Biochemist: The target is bolA-like protein 3 from Eremoneura: MSRLFSFLKNSKKFLVVPRLFAQTNGSEVSESNLVSILKNKFPKANVVEVEDISGGCGAMFKIFVETSEFEGNTVIKQHKMITEALKDQIKDMHGLTIQTSIPKVK

The starting nanobody, numbered sequentially along its chain, is: QVQLQESGGGLEQAGDSLRLSCAASGLTSSTYRMGWFRQAPGKEREFVAYINGKTGNTYYTNSVKGRFTISRDNAKNTVYLQMNSLKPEDTAVYYCARISRGVLIRPAEDYDYWGQGTQVTVSS

Here is the predicted structure of the unmutated complex.
């Protein structure tokens, strides 16, 4: 027990000072920040919804955008429109799932 | 376990207002994304309104936009549906529901917890 604590204490000054400093990058990527960017990119959107699926760490997101601005584009192109709008934020992500929809005319 | 309880339903006349409440209990971190649905006799349950309590996003089905307002009191863990300018077509059982994961807000099958429902009846 005490030898394990000594080992962990010896590694604590090595532990995570760069990690704590690196965690400030996550404060720029949030559900609210991504929603704001996407609403600016797609001002006609019916829905812009974002979920942080990494427990609030800003590392993994699900995104749904429904907008008429996707008309005439394949799903791949629709996803690219979203990733282009978020190109600076994606650099700090470990995962991103995108779902898109075009509003129905009925 | 998340438990949802609607209240505030009743009989109203066309043009009147009514406010529904949905009290949520259980895991509070999983109750910030809430929706209202309604089901008229012989019809499928349909999406009415959605709120994300973290982002402030609200979305409405077209038939209620401008008349209904969804809101949330985070201190009480309660979601409200303010229903103004009621029409006979608004007659239905109203359900509140919660999404714990996922970003599609309209399909009822994506909501994992539901209240028992409250009847709203609007006479002409």
């Amino acid at each position: 027990m005490s030898r394990l604590f000594s080992f962990l204490k010896n590694s604590k000054k090595f532990l995570v000072v760069p990690r704590l400093f690196a965690q400030t990058n996550g404060s720029e990527v949030s559900e609210s920040n991504l929603v704001s960017i996407l609403k600016n990119k797609f001002p006609k959107a019916n829905v812009v919804e974002v979920e942080d699926i990494s427990g609030g760490c800003g590392a993994m997101f699900k995104i749904f955008v429904e907008t008429s601005e996707f008309e005439g584009n394949t799903v791949i192109k629709q996803h690219k429109m979203i990733t282009e709008a978020l190109k600076d934020q994606i650099k700090d992500m470990h995962g991103l799932t995108i779902q898109t929809s075009i509003p129905k005319v009925k | 376990q998340v438990q949802l309880q609607e209240s505030g339903g009743g009989l109203e006349q066309a043009g009147d207002s009514l406010r529904l409440s949905c009290a949520a209990s259980g895991l509070t971190s999983s109750t910030y994304r809430m929706g209202w649905f309604r089901q008229a006799p012989g019809k499928e349950r349909e999406f009415v309104a959605y709120i994300n309590g973290k982002t402030g996003n609200t979305y409405y089905t077209n038939s209620v936009k401008g008349r209904f307002t969804i809101s949330r009191d985070n201190a009480k863990n309660t979601v409200y549906l303010q229903m103004n300018s009621l029409k006979p077509e608004d007659t239905a059982v109203y359900y509140c529901a919660r999404i714990s994961r996922g970003v599609l807000i309209r399909p009822a099958e994506d909501y994992d917890y539901w209240g028992q429902g409250t009847q709203v009846t609007v006479s002409s």

Structural biologist: However plausible they seem, all the structures and binding effects here are computed, not measured.

Biochemist: The first trial makes S100R, R101L and V103Y in the binder's CDR3. S100 grazes target E51, R101 sits near the like-charged target K62, and V103 packs against target E49, V50, E51, K62, I63 and F64. How would you characterise the effect?

Structural biologist: Predicted binding suffers badly, and no reliable pose emerges. Tyrosine may overcrowd valine's site, but these edits can't be separated here.

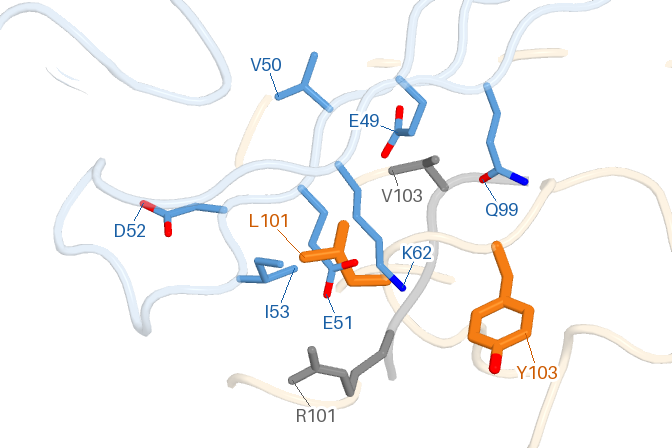
V103Y and R101L overlaid on the earlier pose near target E51 and K62, with old side chains gray, new ones orange and target residues blue. These views use one predicted model apiece and draw its polar contacts as dashes; a bond that most other predictions lack is treated as absent in the text.

Biochemist: Next are Y32G, V103A and L104N. Y32, in CDR1, brushes target E31, while V103 and L104 both contact target F64, and L104 also meets target Q99. Which way does affinity move?

Structural biologist: Sharply downward in the prediction, with the placement uncertain. Shrinking one hydrophobic side chain and making its neighbour polar probably uncovers target F64.

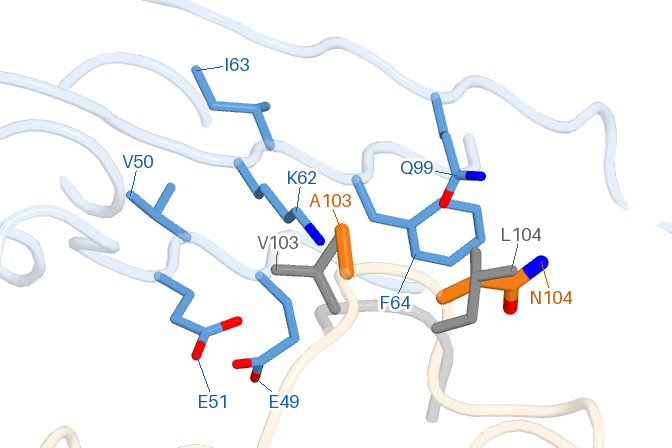
V103A and L104N beside target F64 and Q99.

Biochemist: In CDR2, Y50 packs against and hydrogen-bonds to target E49. N57 bonds to target K39, E49 and the V48 backbone. What do Y50R and N57L do?

Structural biologist: They severely erode predicted binding, leaving no trustworthy pose. Leucine's side chain cannot hydrogen-bond, and arginine may be a poor substitute for the ring, despite complementing glutamate's charge.

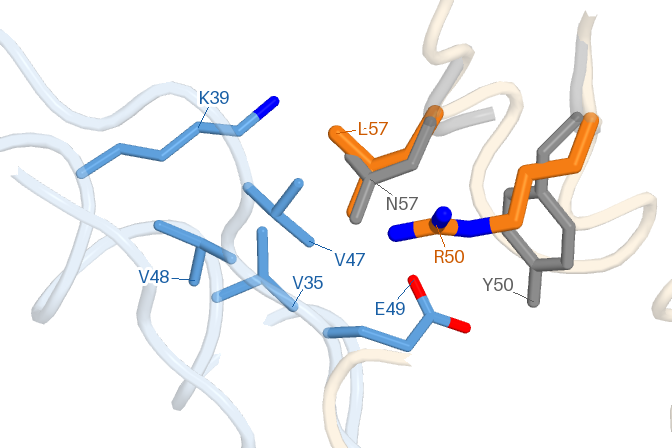
N57L and Y50R overlaid on the earlier pose near target K39 and E49.

Biochemist: K54, in CDR2, skims target E31 and S32, and R106, in CDR3, forms a salt bridge with target E66. Does K54R with R106K outperform the running best?

Structural biologist: No, it is predicted to underperform by far, without a dependable pose. Both edits conserve charge, and the contacts don't explain the drop.

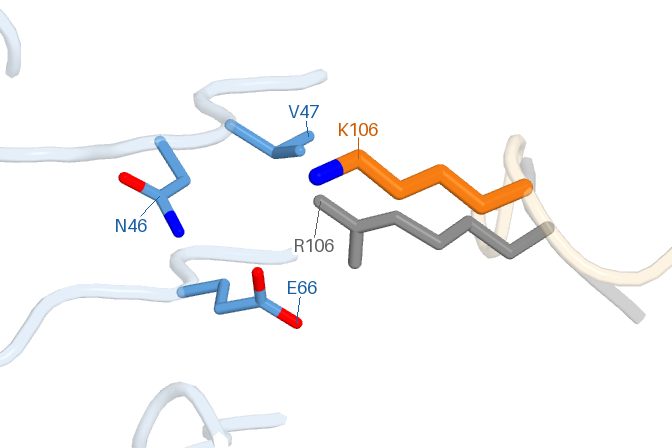
R106K near target E66.

Biochemist: Is R106K likely to hurt when paired with Y59I? Y59, in CDR2, lies against target N46 and V47 and hydrogen-bonds to the target's V48 backbone.

Structural biologist: Yes, the pair is predicted to hurt, and the docking is uncertain. Isoleucine may cover that strand less well than a flat ring, though neither edit is isolated.

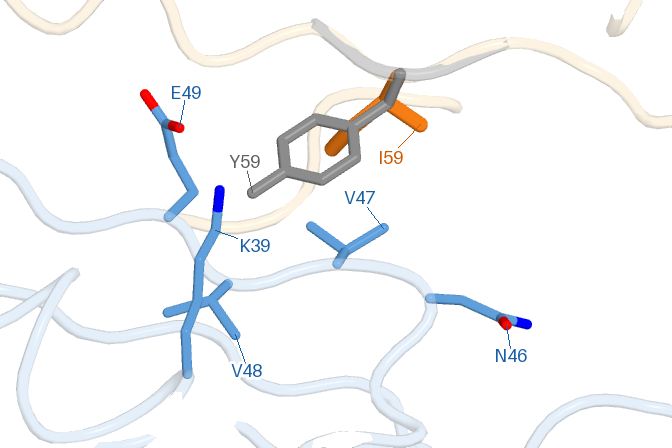
Y59I overlaid on the earlier pose beside target N46, V47 and V48.

Biochemist: V103 nestles between the target's E49–E51 and K62–F64 strands. What is the effect of V103M alone?

Structural biologist: Modelled binding suffers. Methionine keeps most of the packing but loses target I63. Binder R33 also loses its packing on target E51, G102 its backbone bond to that glutamate, and L104 its contact with target Q99. The longer side chain seems to displace the loop.

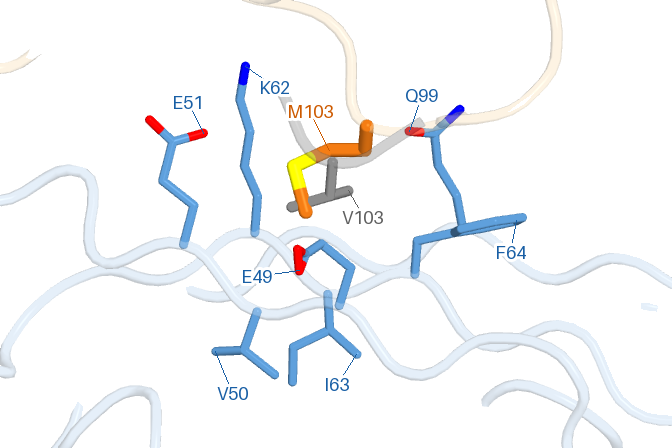
V103M among target E49, E51, K62 and F64.

Biochemist: Where does affinity go with only V103Y, at that same site between the strands?

Structural biologist: Steeply downward, by prediction, with no settled pose. The ring is probably too bulky, and this edit could by itself account for the first trial's result.

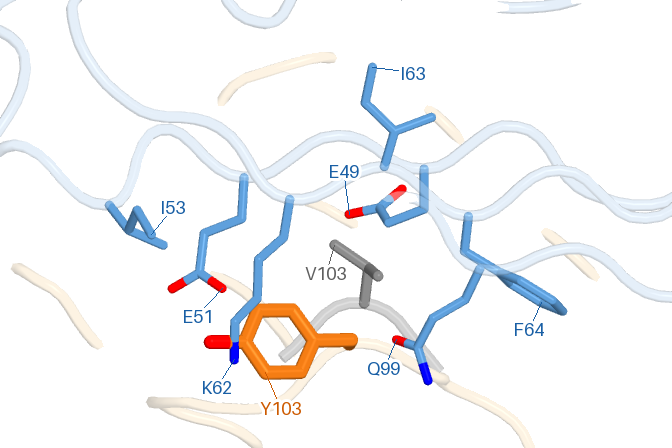
V103Y overlaid on the earlier pose near target E49, K62 and F64.

Biochemist: Y32 lightly touches target E31, T55 in CDR2 packs against it, and L104 rests on target F64 and Q99. Briefly, what do Y32F, T55S and L104V do?

Structural biologist: They erode predicted binding, and the pose is unreliable. Serine and valine each remove a carbon from a packing side chain, perhaps loosening both patches.

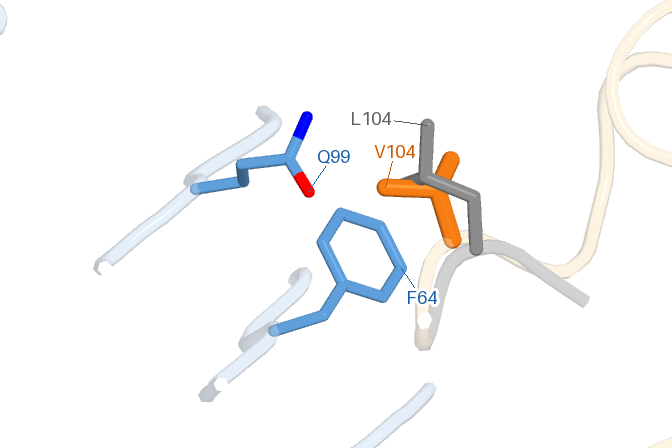
L104V beside target F64 and Q99.

Biochemist: N57D puts a charge where the amide bonds to target K39, E49 and V48. Does it beat the running best?

Structural biologist: No, it falls far short in the prediction and cannot be placed confidently. Aspartate might attract target K39, but it cannot donate hydrogen bonds and would probably repel target E49.

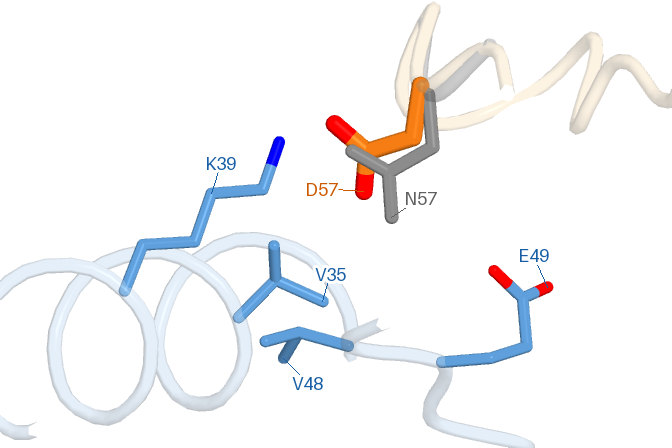
N57D overlaid on the earlier pose near target K39, V48 and E49.

Biochemist: Are Y32F, R101I and R106K likely to hurt? The old residues respectively graze target E31, approach target K62 and pair with target E66.

Structural biologist: Yes, heavily, according to the model, which finds no convincing pose. Removing the like charge near target K62 brings no benefit in this combination, and the cause is unclear.

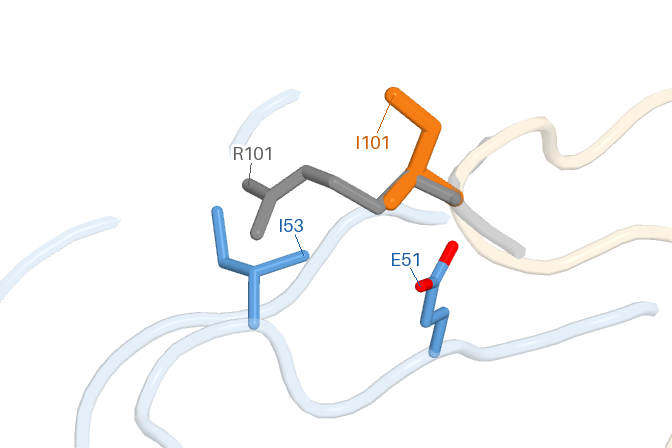
R101I near target E51 and I53.

Biochemist: How would you describe V103F, replacing the valine that packs between target E49 and F64?

Structural biologist: Computed binding suffers greatly, again without a reliable pose. Phenylalanine lacks tyrosine's hydroxyl, so ring bulk is the likely problem for both.

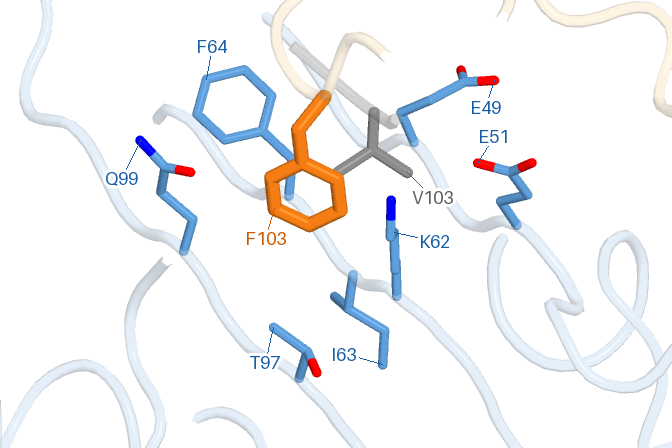
V103F near target E49, K62 and F64.

Biochemist: Now Y32S and P107V. Y32 hardly reaches target E31, and P107, in CDR3, makes no lasting target contact. Which direction does affinity take?

Structural biologist: Upward, in the prediction, so both edits enter the running best. Neither new residue holds a steady contact. Elsewhere, binder R33 gains a salt bridge to target E49, K54 gains one to target E51, and R101 gains a backbone bond to target K62. G102 loses its bond to target E51, and V103 loses target V50 and E51. The benefit seems indirect, perhaps from the loops resettling, and neither edit can take sole credit.

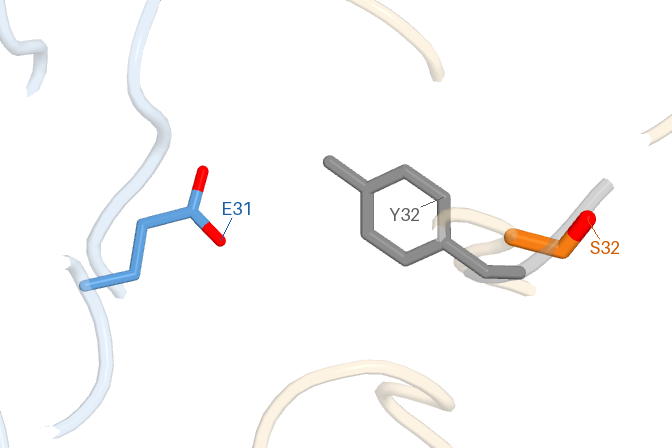
Y32S near target E31.

Biochemist: In this running best, N57 hydrogen-bonds just to target K39. How does N57S change binding?

Structural biologist: It boosts predicted binding and is carried forward. Serine keeps that bond, and binder Y59 now packs against target V48. A small, neutral, polar side chain may let the ring settle closer, without leucine's bulk or aspartate's charge.

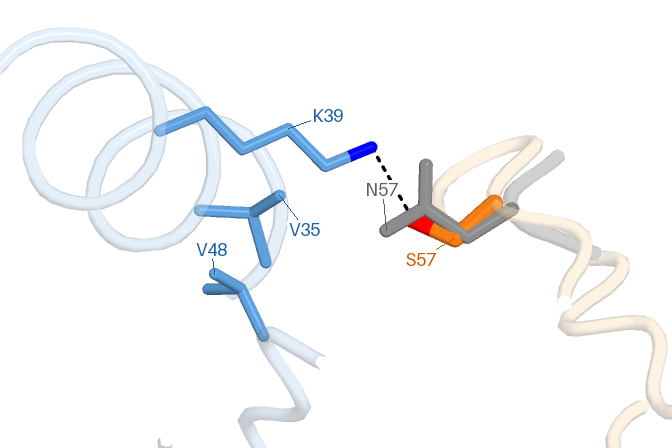
N57S near target K39 and V48.

Biochemist: V103 now contacts target E49, K62 and F64, L104 contacts target F64 and Q99, and R106 pairs with target E66. Do V103T, L104V and R106Q together outperform the running best?

Structural biologist: No, they are predicted to do far worse, with an uncertain pose. Added polarity, shorter reach and the missing positive charge could each contribute.

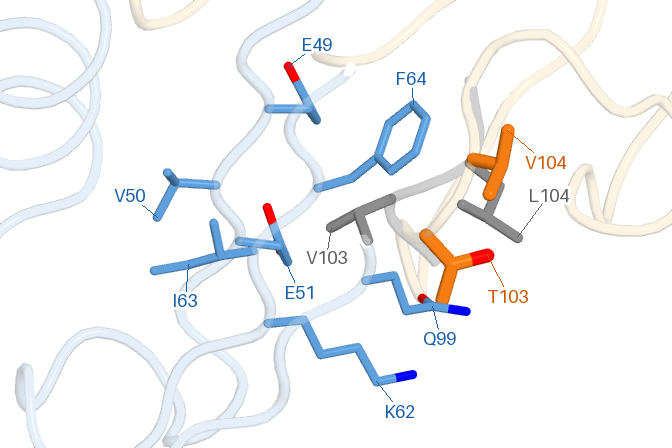
V103T and L104V overlaid on the earlier pose near target K62, F64 and Q99.

Biochemist: Is L104I alone likely to hurt, given leucine's packing against target F64 and Q99?

Structural biologist: Yes, it is predicted to hurt a great deal. Yet isoleucine keeps both contacts, and binder R101 gains packing against target I53, so the contacts don't explain it. Branching nearer the backbone may suit this loop poorly.

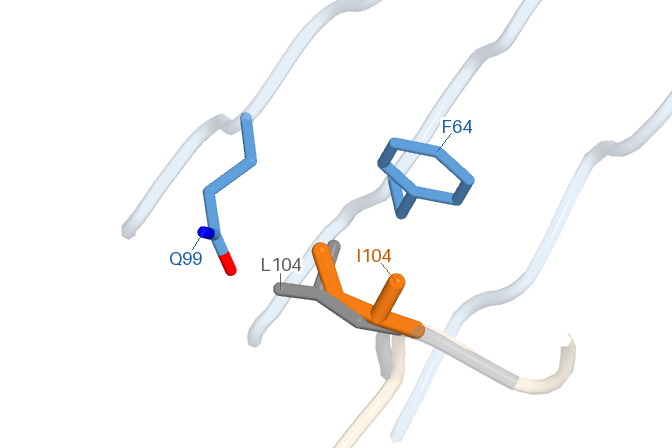
L104I beside target F64 and Q99.

Biochemist: What is the effect of N52L, V103G and L104I? N52, in CDR2, hydrogen-bonds to target E49, and the other two cover target F64.

Structural biologist: Predicted binding suffers severely, and no dependable pose appears. L104I is already costly alone, and giving up a hydrogen bond and valine's side chain is unlikely to compensate.

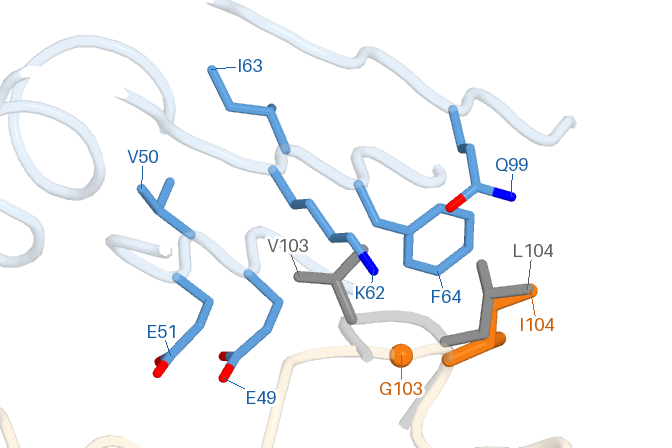
V103G and L104I overlaid on the earlier pose near target E49, F64 and Q99.

Biochemist: Take T55V, I99L and R106K. T55 packs against target E31, I99 in CDR3 has no stable target contact, and R106 pairs with target E66. Where does affinity move?

Structural biologist: Upward, as modelled, and all three join the running best. V55 packs against E31, S32 and V35 on the target's helix, L99 still has no steady contact, and K106 keeps the salt bridge. Binder G102 regains its bond to target E51, and V103 regains target V50 and E51. R33 loses its packing on target E51, while K54 loses its bridge there and its packing on target E31.

Swapping threonine's hydroxyl for a methyl plausibly suits target V35, though no edit is isolated. Lysine at binder position 106 is evidently tolerated here, so the earlier losses may reflect its companion edits.

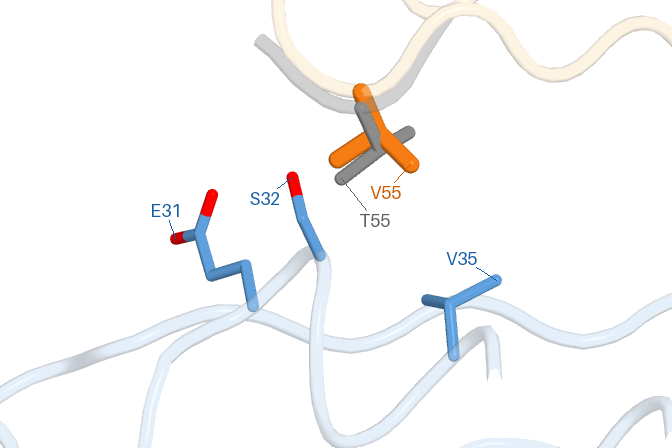
T55V beside target E31, S32 and V35.

Biochemist: N52 bonds to target E49, Y59 lies along target K39 and N46–V48, and R101 grazes target E51. What do N52Q, Y59W and R101K do?

Structural biologist: They strongly erode predicted binding, leaving the placement in doubt. A longer amide and a larger ring may disrupt the close fit along the target strand.

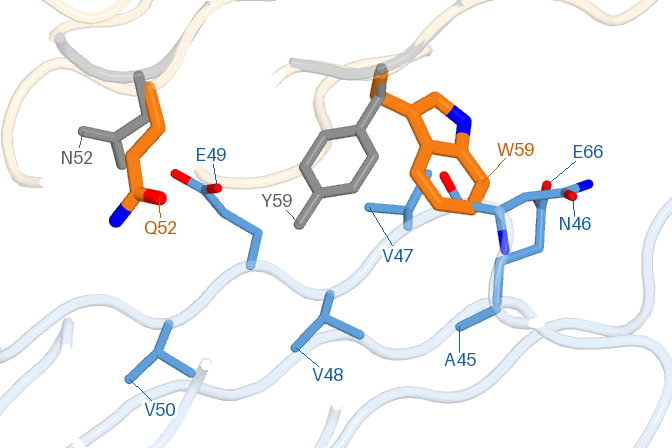
Y59W and N52Q overlaid on the earlier pose near target V47, V48 and E49.

Biochemist: R33, in CDR1, forms salt bridges with target E49 and E51, and V103 packs between the strands. Does R33F with V103A outperform the running best?

Structural biologist: No, it is predicted to underperform by a wide margin, and the pose changes. F33 lands on target V47 and F64, while A103 only brushes target V48. Losing the charge pairs and the snug valine together probably unseats the binder.

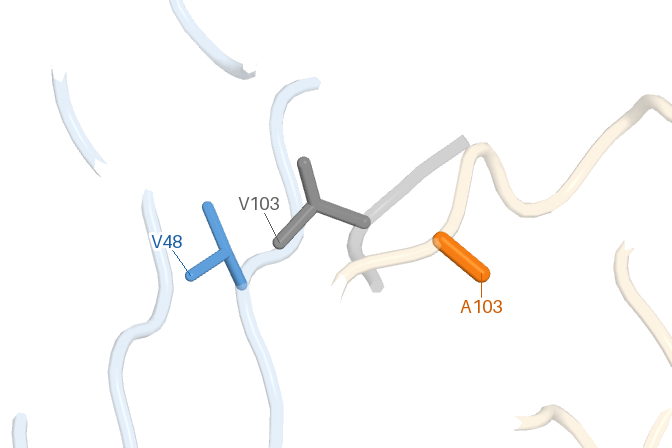
V103A near target V48, with the old binder overlaid on the new pose.

Biochemist: Which design is best overall?

Structural biologist: The one carrying Y32S, T55V, N57S, I99L, R106K and P107V. It has a confidently modelled interface and is predicted to bind far better than the start. Its sequence is: QVQLQESGGGLEQAGDSLRLSCAASGLTSSTSRMGWFRQAPGKEREFVAYINGKVGSTYYTNSVKGRFTISRDNAKNTVYLQMNSLKPEDTAVYYCARLSRGVLIKVAEDYDYWGQGTQVTVSS

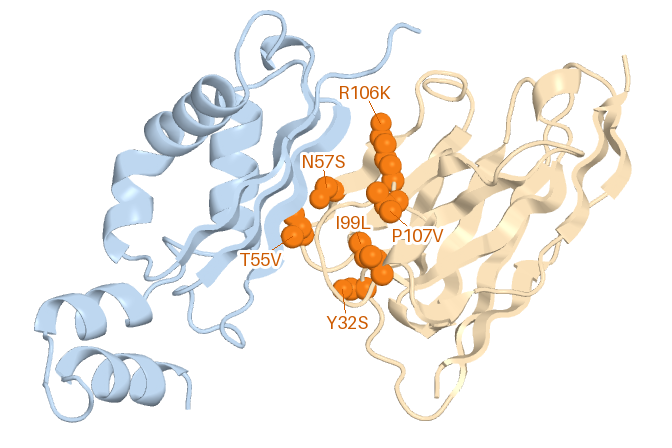
The whole final complex, with the target pale blue, the binder pale orange and side chains that differ from the start as orange spheres.

Biochemist: What does this target want from a binder?

Structural biologist: The predictions favor positive charge and hydrogen-bond donors around target E49 and E51, supplied by binder R33, Y50, N52 and the G102 backbone. They also favor positive side chains at binder positions 54 and 106, facing target E31 and E66.

The packing comes from compact aliphatic residues: binder V103 between the strands, L104 on target F64 and Q99, I105 on target V47 and E49, and V55 against the helix. Binder Y59 adds a ring along target N46–V48 and a bond to that strand's backbone. Small, neutral serine is favored at binder position 57, although it has no steady contact in the final model.

The clearest things to avoid in the binder are rings or methionine at 103, isoleucine at 104 and aspartate at 57, each predicted to weaken binding on its own. Shrinking 103 or replacing R33, Y50, N52 or Y59 also looks unfavorable, but that evidence comes only from combined edits.